User: The site on this target features a tryptophan that sits in a loop, right beside a second one. The protein is a cell wall hydrolase from Rhodospirillales, possibly just one domain of it, and the binder is a 74-residue minibinder.

Target: MKHTAADADTLARTVFGEARGEKREGQTAVAWVIRNRVEMDLGNDGKPDWWGEGIQGVCKKPGQFSCWLKSDRNARIIQAVTIDHPVFRQCLLVADDVLRNAVADPTIGATHYHHHAIKPAWIKGATVTRRIGAHIFSRA

Starting binder: MSKITQNGKEFTLEILEKIIQALEDYEETGEISESQKEAVNRIREASIGGYENMTIEQAVEVAEYYYDELKANQ

A model of the two together, with the target as the first chain:
Amino acid sequence: MKHTAADADTLARTVFGEARGEKREGQTAVAWVIRNRVEMDLGNDGKPDWWGEGIQGVCKKPGQFSCWLKSDRNARIIQAVTIDHPVFRQCLLVADDVLRNAVADPTIGATHYHHHAIKPAWIKGATVTRRIGAHIFSRA
Amino acid sequence: MSKITQNGKEFTLEILEKIIQALEDYEETGEISESQKEAVNRIREASIGGYENMTIEQAVEVAEYYYDELKANQ
């Protein structure tokens, strides 16, 4: 998809915050959920579930990815991390692959995911598509 | 605009005000009401990831954003 270097960097930092402990497929899955939201969301203030605008807007939507909240301990980590960190380098490659269509969507069009140990309220209206690593992916 | 909906959970100004007040009460006394606990939990239930152990501070940060959005669109 069309994107800037800043878009790819923000996506990689989000994947690092959300999935740095996952294998590559799990990181790819998170990146694809963000991409799926970007492609489906064309701006919808006050409409059914609005996810933000563009890659950076979707990643930084308050209440969706906690790693960007000032009060979250990961916020400093994801903003400080550099290419010296081997896992962040992998997240950069994952982000690049997803944005360039170099890897297929492993989530079957998911727009949501959650850790398997929790049961979010929105799961009632969602169709579970796959479990990848620690996360359960859903279309909603 | 009377509410914000995120992941199927609705947030009115009343609900958001409860969440915001919960931080002040918690900082002062170390406790919050059952109604405030429910409102804070609603923020967690509306999230995708990273909120398993959401703190009151995190919930308030989100609630302040939603509050500002509702006010801006009245």
């Amino acid at each position: 998809m069309k994107h800037t270097a800043a878009d790819a960097d923000t996506l990689a930092r989000t994947v690092f915050g959300e999935a740095r402990g996952e294998k590559r497929e799990g990181q790819t899955a998170v990146a694809w959920v963000i991409r799926n939201r970007v492609e489906m969301d064309l701006g919808n203030d006050g409409k059914p579930d609005w996810w933000g605008e563009g890659i950076q807007g979707v990643c930084k939507k308050p209440g969706q990815f906690s790693c960007w909240l000032k009060s979250d301990r990961n916020a400093r980590i994801i903003q400080a991390v550099t290419i010296d960190h081997p896992v962040f380098r992998q997240c950069l490659l994952v982000a690049d692959d997803v944005l360039r269509n170099a890897v297929a969507d492993p989530t079957i069009g998911a727009t949501h995911y959650h850790h398997h140990a929790i049961k979010p309220a929105w799961i009632k209206g969602a169709t579970v598509t796959r479990r990848i690593g620690a996360h359960i992916f859903s279309r909603a | 605009m009377s509410k914000i909906t995120q992941n199927g959970k609705e947030f009115t100004l009343e609900i958001l005000e409860k969440i915001i007040q919960a931080l002040e009460d918690y900082e002062e006394t170390g406790e919050i009401s059952e109604s405030q606990k429910e409102a804070v939990n609603r923020i967690r239930e509306a999230s995708i990831g990273g909120y398993e152990n959401m703190t009151i501070e995190q919930a308030v940060e989100v609630a302040e954003y939603y509050y500002d959005e509702l006010k801006a669109n009245q």

What kind of evidence is there?

Advisor: Every structure and binding outcome here is computed, and none comes from measurement. Each trial makes one or two swaps in the parent, the best binder so far, and is compared with it.

User: The first trial changes binder Thr5 to Leu. How does it stack up against the parent?

Advisor: Roughly level in predicted binding. The starting binder has no reliably modelled pose, and Leu5, in the first strand, only grazes target Pro48. The swap is not kept.

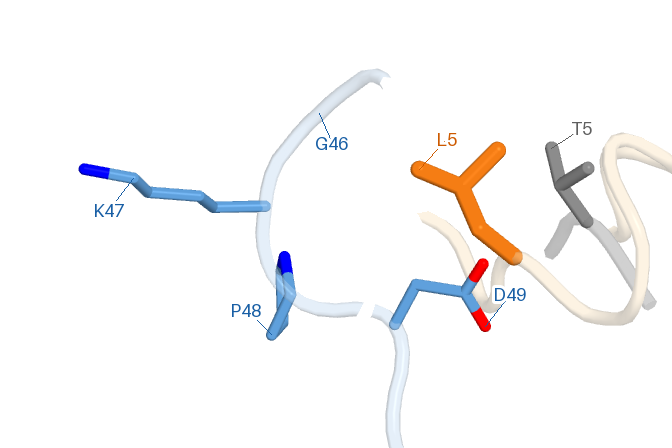
Thr5 to Leu near target Pro48 and Asp49, with the old side chain gray, the new one orange and target residues blue. These views use one predicted model apiece and draw its polar contacts as dashes; the description keeps to bonds found in a majority of the models.

User: Is a binder with Glu52 to Leu and Tyr65 to Phe stronger or weaker?

Advisor: Neither; it is predicted to bind about equally. Both the loop position, 52, and the third-helix position, 65, become more hydrophobic, but no dependable pose emerges. The parent stays.

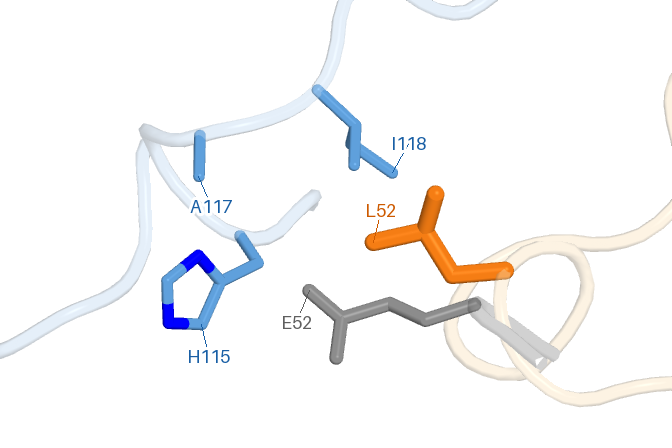
Glu52 to Leu, with target His115, Ala117 and Ile118.

User: Does Thr5 to Gln improve recognition of the target?

Advisor: No, predicted recognition is essentially unaffected. The pose remains uncertain, and a longer polar side chain does no more for this strand than leucine does.

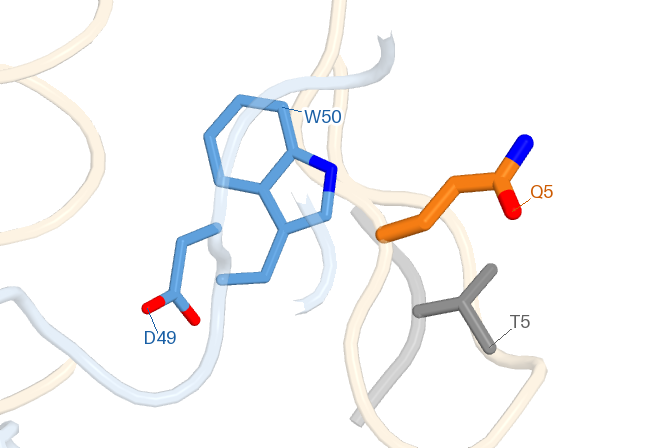
Thr5 to Gln, with target Asp49 and Trp50.

User: Does Val62 to Leu give better affinity?

Advisor: No, the expected affinity is poorer. The swap adds bulk to the binder's third helix, but with neither version placed reliably, contacts cannot explain the drop.

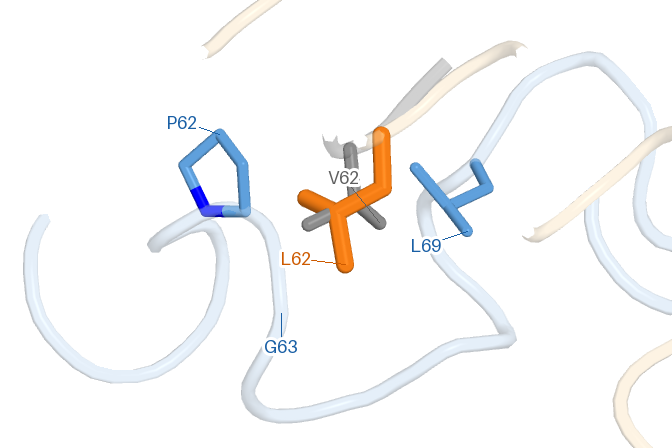
Val62 to Leu, with target Pro62, Gly63 and Leu69.

User: True or false: Glu57 to Asp together with Glu61 to Gly costs some binding.

Advisor: True, the prediction is a loss. Both lie in the third helix, and both new residues are poorer helix formers than glutamate. That may matter, but there is no trustworthy pose, and the two effects cannot be separated.

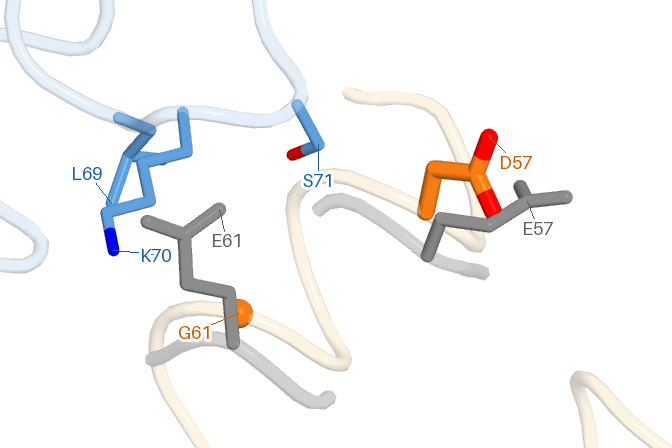
Glu57 to Asp and Glu61 to Gly, with target Leu69, Lys70 and Ser71.

User: Where does Tyr66 to His stand against the parent?

Advisor: About level, as modelled. A smaller, more polar ring on the third helix leaves the pose unresolved, so the starting binder is still the parent.

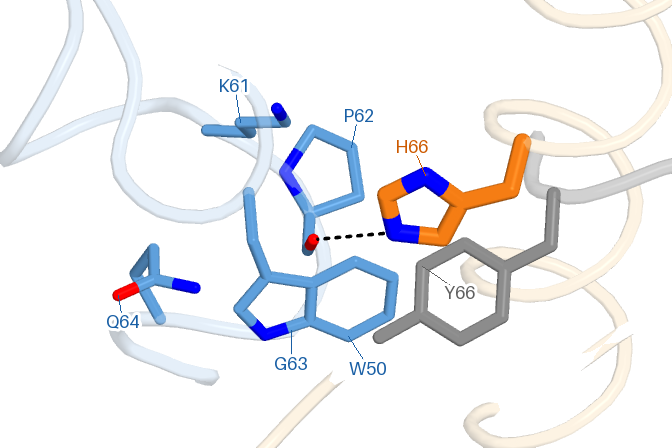
Tyr66 to His, with target Trp50, Lys61 and Pro62.

User: Does Gly49 to Thr make a stronger binder or a weaker one?

Advisor: A stronger one, by prediction. The binder now takes up a defined pose, with Thr49, in the loop after the second helix, brushing target Glu18 and Gln64. Such light contact explains little, though replacing a flexible glycine may steady the loop. Thr49 is carried forward.

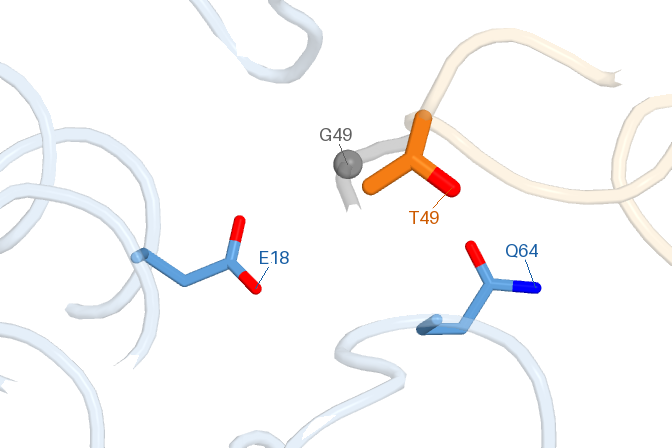
Gly49 to Thr, with target Glu18 and Gln64.

User: Next door, does Ile48 to Pro improve recognition?

Advisor: Yes, predicted recognition improves greatly. Binder Ile48 rests against target Arg37, Gln64 and His112. Proline keeps Arg37 and His112, exchanges Gln64 for Trp51, and forms a backbone-to-backbone hydrogen bond with target Tyr113. Elsewhere, binder Tyr65 settles against target Lys61, while binder Ala46 loses a backbone hydrogen bond to target Gln64.

Proline's ring restricts the backbone, so it plausibly holds the loop with its carbonyl facing the target's strand. This variant becomes the parent.

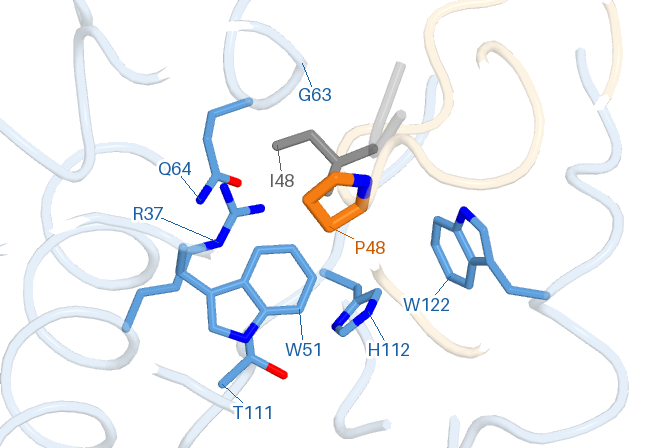
Ile48 to Pro, with target Arg37, Trp51, Gln64 and His112.

User: Does Glu61 to Asp, on its own, raise affinity?

Advisor: No, computed affinity falls. Either residue lies against target Leu69 and Lys70 and hydrogen bonds to Ser71 and the backbone of Lys70 and Ser71. Binder Gln58 loses its packing on target Ser71, but binder Pro48 gains target Trp50, and binder Glu64 forms a salt bridge with target Lys70. The contacts give no clear cause; perhaps the shorter side chain makes the same bonds less comfortably. Glu61 stays.

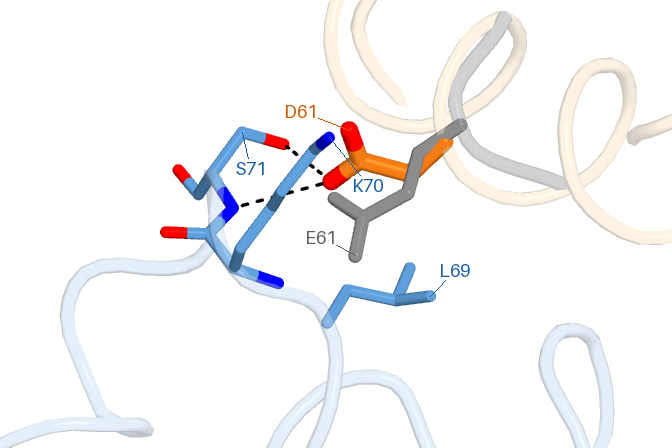
Glu61 to Asp, with target Leu69, Lys70 and Ser71.

User: True or false: Glu45 to Lys gives up some binding.

Advisor: True, binding is predicted to weaken. This second-helix position touches target Ala121 before and after, so packing does not account for it. The reversed charge may be less welcome near a target segment that carries Lys119, but that is a guess. The swap is dropped.

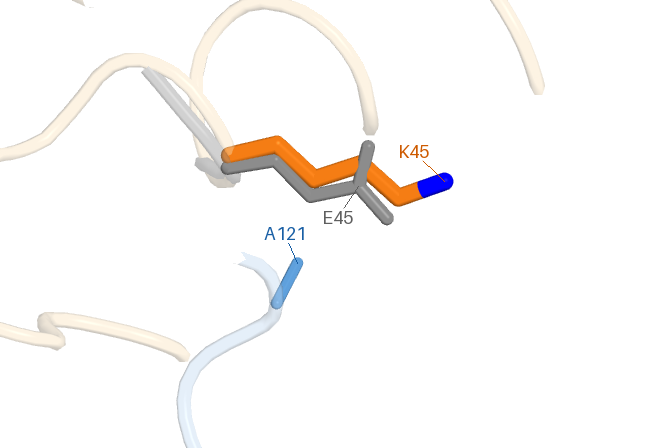
Glu45 to Lys, with target Ala121.

User: How does Thr49 to Arg compare with the parent?

Advisor: It falls behind in predicted binding. With Pro48 beside it, binder Thr49 hydrogen bonds to target Arg37 and the backbone of Gln64, and packs against Phe65 and Tyr113. Arginine makes a salt bridge with target Glu18 and both touches and hydrogen bonds to Tyr113, but gives up the other three partners. It seems too long for the nearby bonds, and it brings positive charge toward target Arg37. Threonine stays.

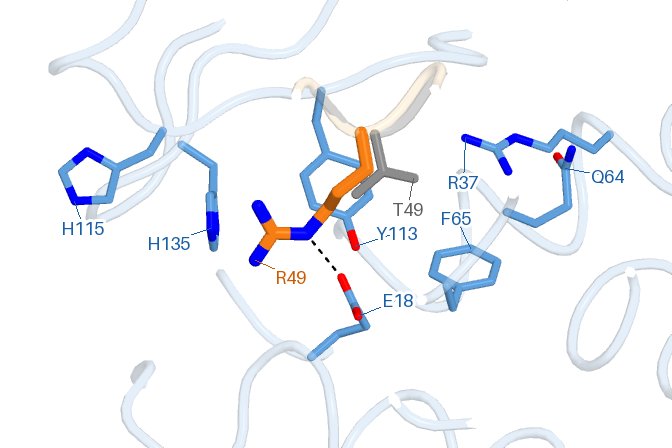
Thr49 to Arg, with target Glu18, Arg37, Gln64, Phe65 and Tyr113.

User: Take Asn7 to Glu with Thr49 to Asn. Stronger or weaker?

Advisor: Stronger, according to the prediction. In the loop after the first strand, binder Glu7 keeps asparagine's hydrogen bond to target His112 and now packs on that histidine instead of Trp122. Binder Asn49 makes the same contacts as threonine, its short amide suiting the polar partners there.

The strand also engages: binder Ile4 meets target Pro48 and Asp49, and binder Thr5 forms a backbone-to-backbone hydrogen bond with target Pro48. That added grip may explain the gain, though neither swap can be credited alone. Both are carried forward.

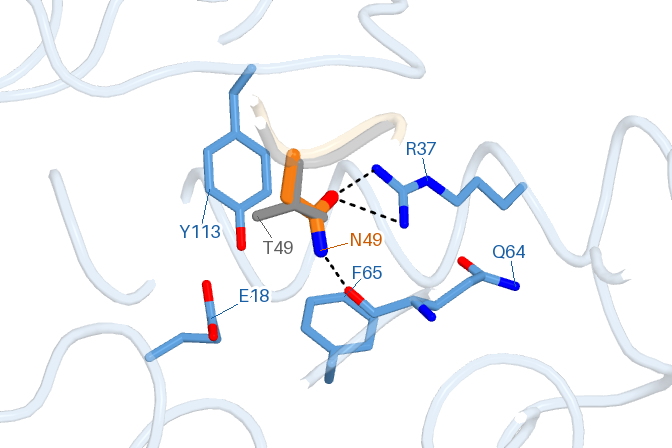
Thr49 to Asn, with target Arg37, Gln64, Phe65 and Tyr113.

User: Does Glu45 to Asn with Asn49 to Thr improve recognition?

Advisor: No, modelled recognition worsens. Binder Asn45 still touches target Ala121. Thr49 keeps the bond to the target's Gln64 backbone and the packing on Phe65 and Tyr113, but here lacks the hydrogen bond to Arg37. That loss could matter, as could removing the charge at 45, which would fit the lysine result. The pair cannot be untangled, and neither is kept.

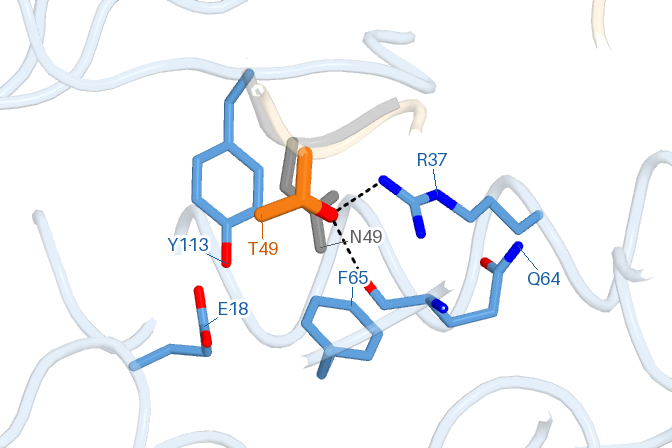
Asn49 to Thr, with target Arg37, Gln64, Phe65 and Tyr113.

User: Does Lys3 to Ile give better affinity than the parent has?

Advisor: No, predicted affinity is far poorer. Binder Lys3, just before the first strand, only skims target Pro48, whereas isoleucine packs on Pro48 and Trp50. Binder Thr5 and Tyr66 also gain contacts with target Trp50, and binder Pro48 with target Gln64. However, binder Ile4 loses target Pro48 and Asp49, and Thr5 loses its backbone bond. The new hydrophobic contact seems to pull the strand out of a better arrangement, so Lys3 stays.

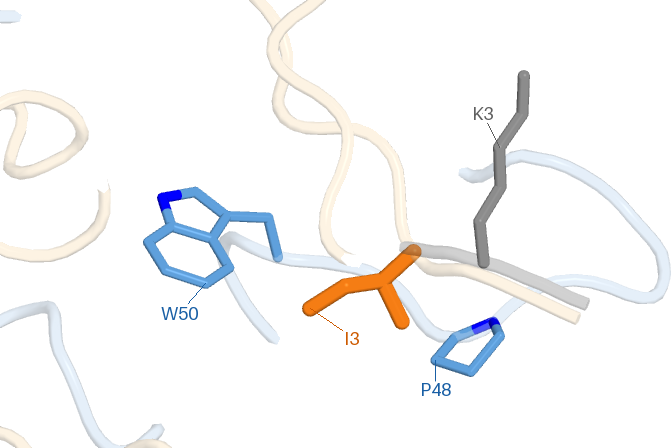
Lys3 to Ile, with target Pro48 and Trp50 and the old binder laid onto the new pose.

User: True or false: Gln58 to Gly costs binding.

Advisor: True, some predicted binding is lost. From the third helix, binder Gln58 lies on target Leu69 and Ser71 and hydrogen bonds to Asp72. Glycine offers only a backbone hydrogen bond to Ser71. Although binder Glu7 gains a bond to target Trp51, the first strand loses its bonds to the backbone of target Pro48 and Trp50, and its contact with Asp49. The missing side chain and a looser helix could both contribute. The parent stands.

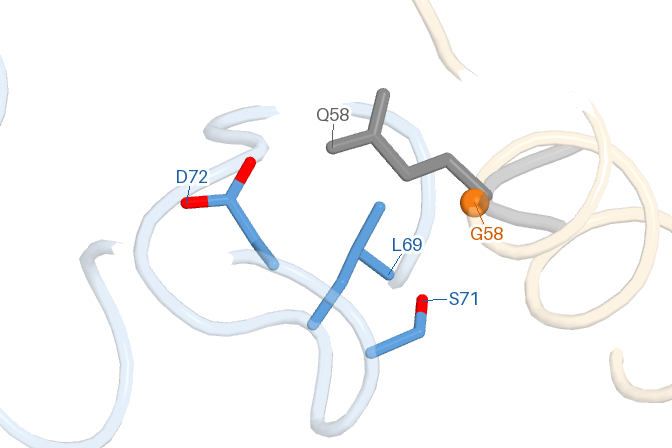
Gln58 to Gly, with target Leu69, Ser71 and Asp72.

User: How does Pro48 to Leu with Tyr66 to Glu stack up?

Advisor: Far behind the parent in predicted binding. Binder Leu48 leaves proline's place against target Arg37, Trp51 and His112, loses the Tyr113 bond, and instead touches Gln64 and bonds to the Gly63 backbone. Binder Tyr66 covers target Trp50, Lys61 and Pro62 and hydrogen bonds to the Pro62 backbone, while glutamate holds no lasting contact.

The pose shifts, giving binder Asn49 new backbone bonds but breaking the first strand's hold on target Pro48 and Asp49. Losing either the rigid proline or the broad aromatic ring could be responsible. Both swaps are discarded.

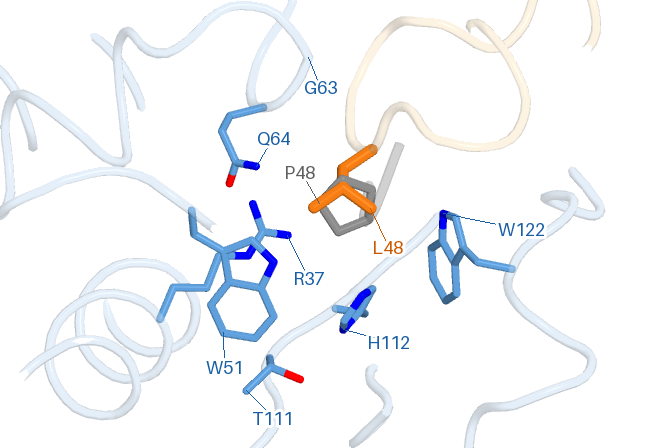
Pro48 to Leu, with target Arg37, Trp51, Gly63, Gln64 and His112.

User: Is the Glu61 to Phe variant stronger or weaker?

Advisor: Much weaker, as predicted. Binder Glu61 hydrogen bonds into the target loop at Lys70 and Ser71; with phenylalanine, the binder no longer has a reliable pose. The ring cannot accept those bonds. Taken with the aspartate result, this suggests that both polarity and reach matter, and glutamate stays.

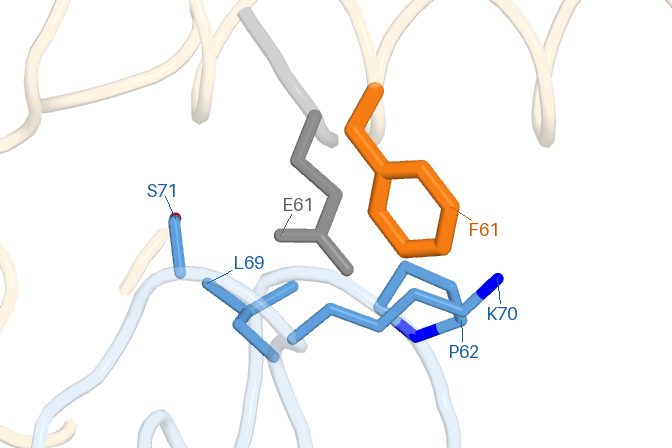
Glu61 to Phe, with target Leu69, Lys70 and Ser71.

User: Does Gln6 to Phe with Tyr51 to Ala improve recognition?

Advisor: No, computed recognition is far worse. Binder Gln6, in the first strand, lies against target Trp50 and Trp51 and hydrogen bonds to the Trp50 backbone. Phenylalanine touches target Gly63 instead. Binder Tyr51, in a loop, just grazes target Ser66, and alanine makes no stable contact.

A few contacts appear elsewhere, but binder Ile4, Thr5 and Phe11 lose theirs with target Asp49, Pro48 and Trp50, respectively. A dislodged strand is a plausible cause, though Tyr51 might also support the binder's own fold. Neither swap is kept.

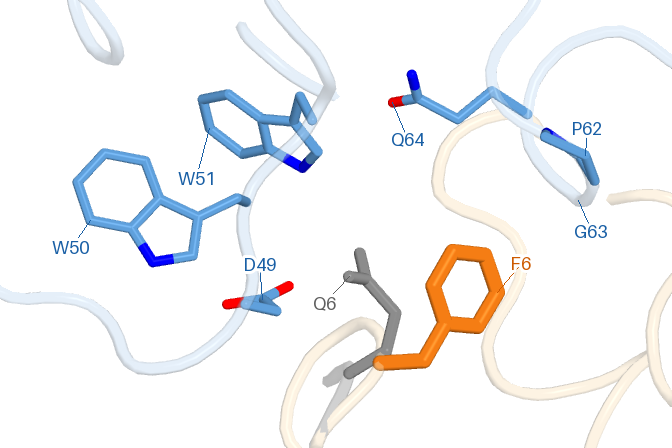
Gln6 to Phe, with target Trp50, Trp51 and Gly63.

User: Which design comes out best overall?

Advisor: The one from the twelfth trial, carrying Asn7 to Glu, Ile48 to Pro and Gly49 to Asn, the last by way of threonine. It is predicted to bind far better than the start, with a confidently modelled interface.

Its sequence: MSKITQEGKEFTLEILEKIIQALEDYEETGEISESQKEAVNRIREASPNGYENMTIEQAVEVAEYYYDELKANQ

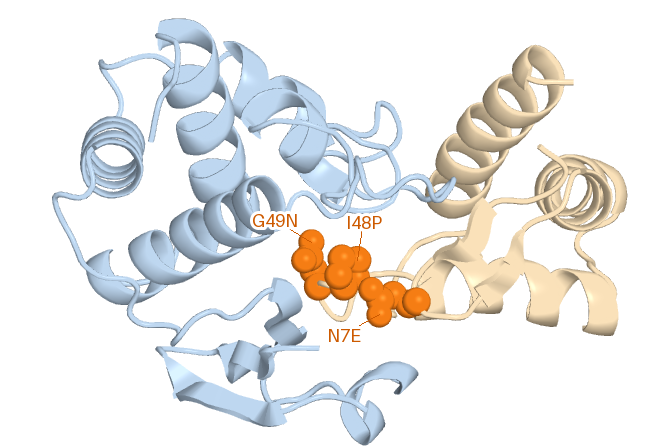
The whole final complex, with the target pale blue, the binder pale orange and side chains that differ from the start as orange spheres.

User: So what does this target want from a binder?

Advisor: The predictions favor a firm loop at the center. Proline at binder position 48, the clearest single gain, sits against target Arg37, Trp51 and His112 and bonds to the Tyr113 backbone. Position 49 suits a short polar side chain, asparagine or threonine, that reaches target Arg37 and the Gln64 backbone.

Target Trp50 is surrounded by binder Gln6, Phe11, Ile43, Ala46, Val62 and Tyr66, mostly hydrophobic or aromatic residues. Binder Ile4 and Thr5 hold the loop leading into that tryptophan, and Glu7 meets target His112. Along the third helix, the predictions favor long polar side chains, Gln58 and Glu61, against target Leu69 through Asp72. Further along, binder Tyr65 and Tyr66 cover target Lys61 and Pro62, and binder Glu69 forms a salt bridge with that lysine.

They disfavor isoleucine at binder position 3, lysine at 45, arginine at 49, glycine at 58, and a shorter or aromatic residue at 61. Above all, avoid gaining one contact at the expense of several: a new salt bridge or hydrophobic patch can still come with weaker predicted binding when existing hydrogen bonds are lost.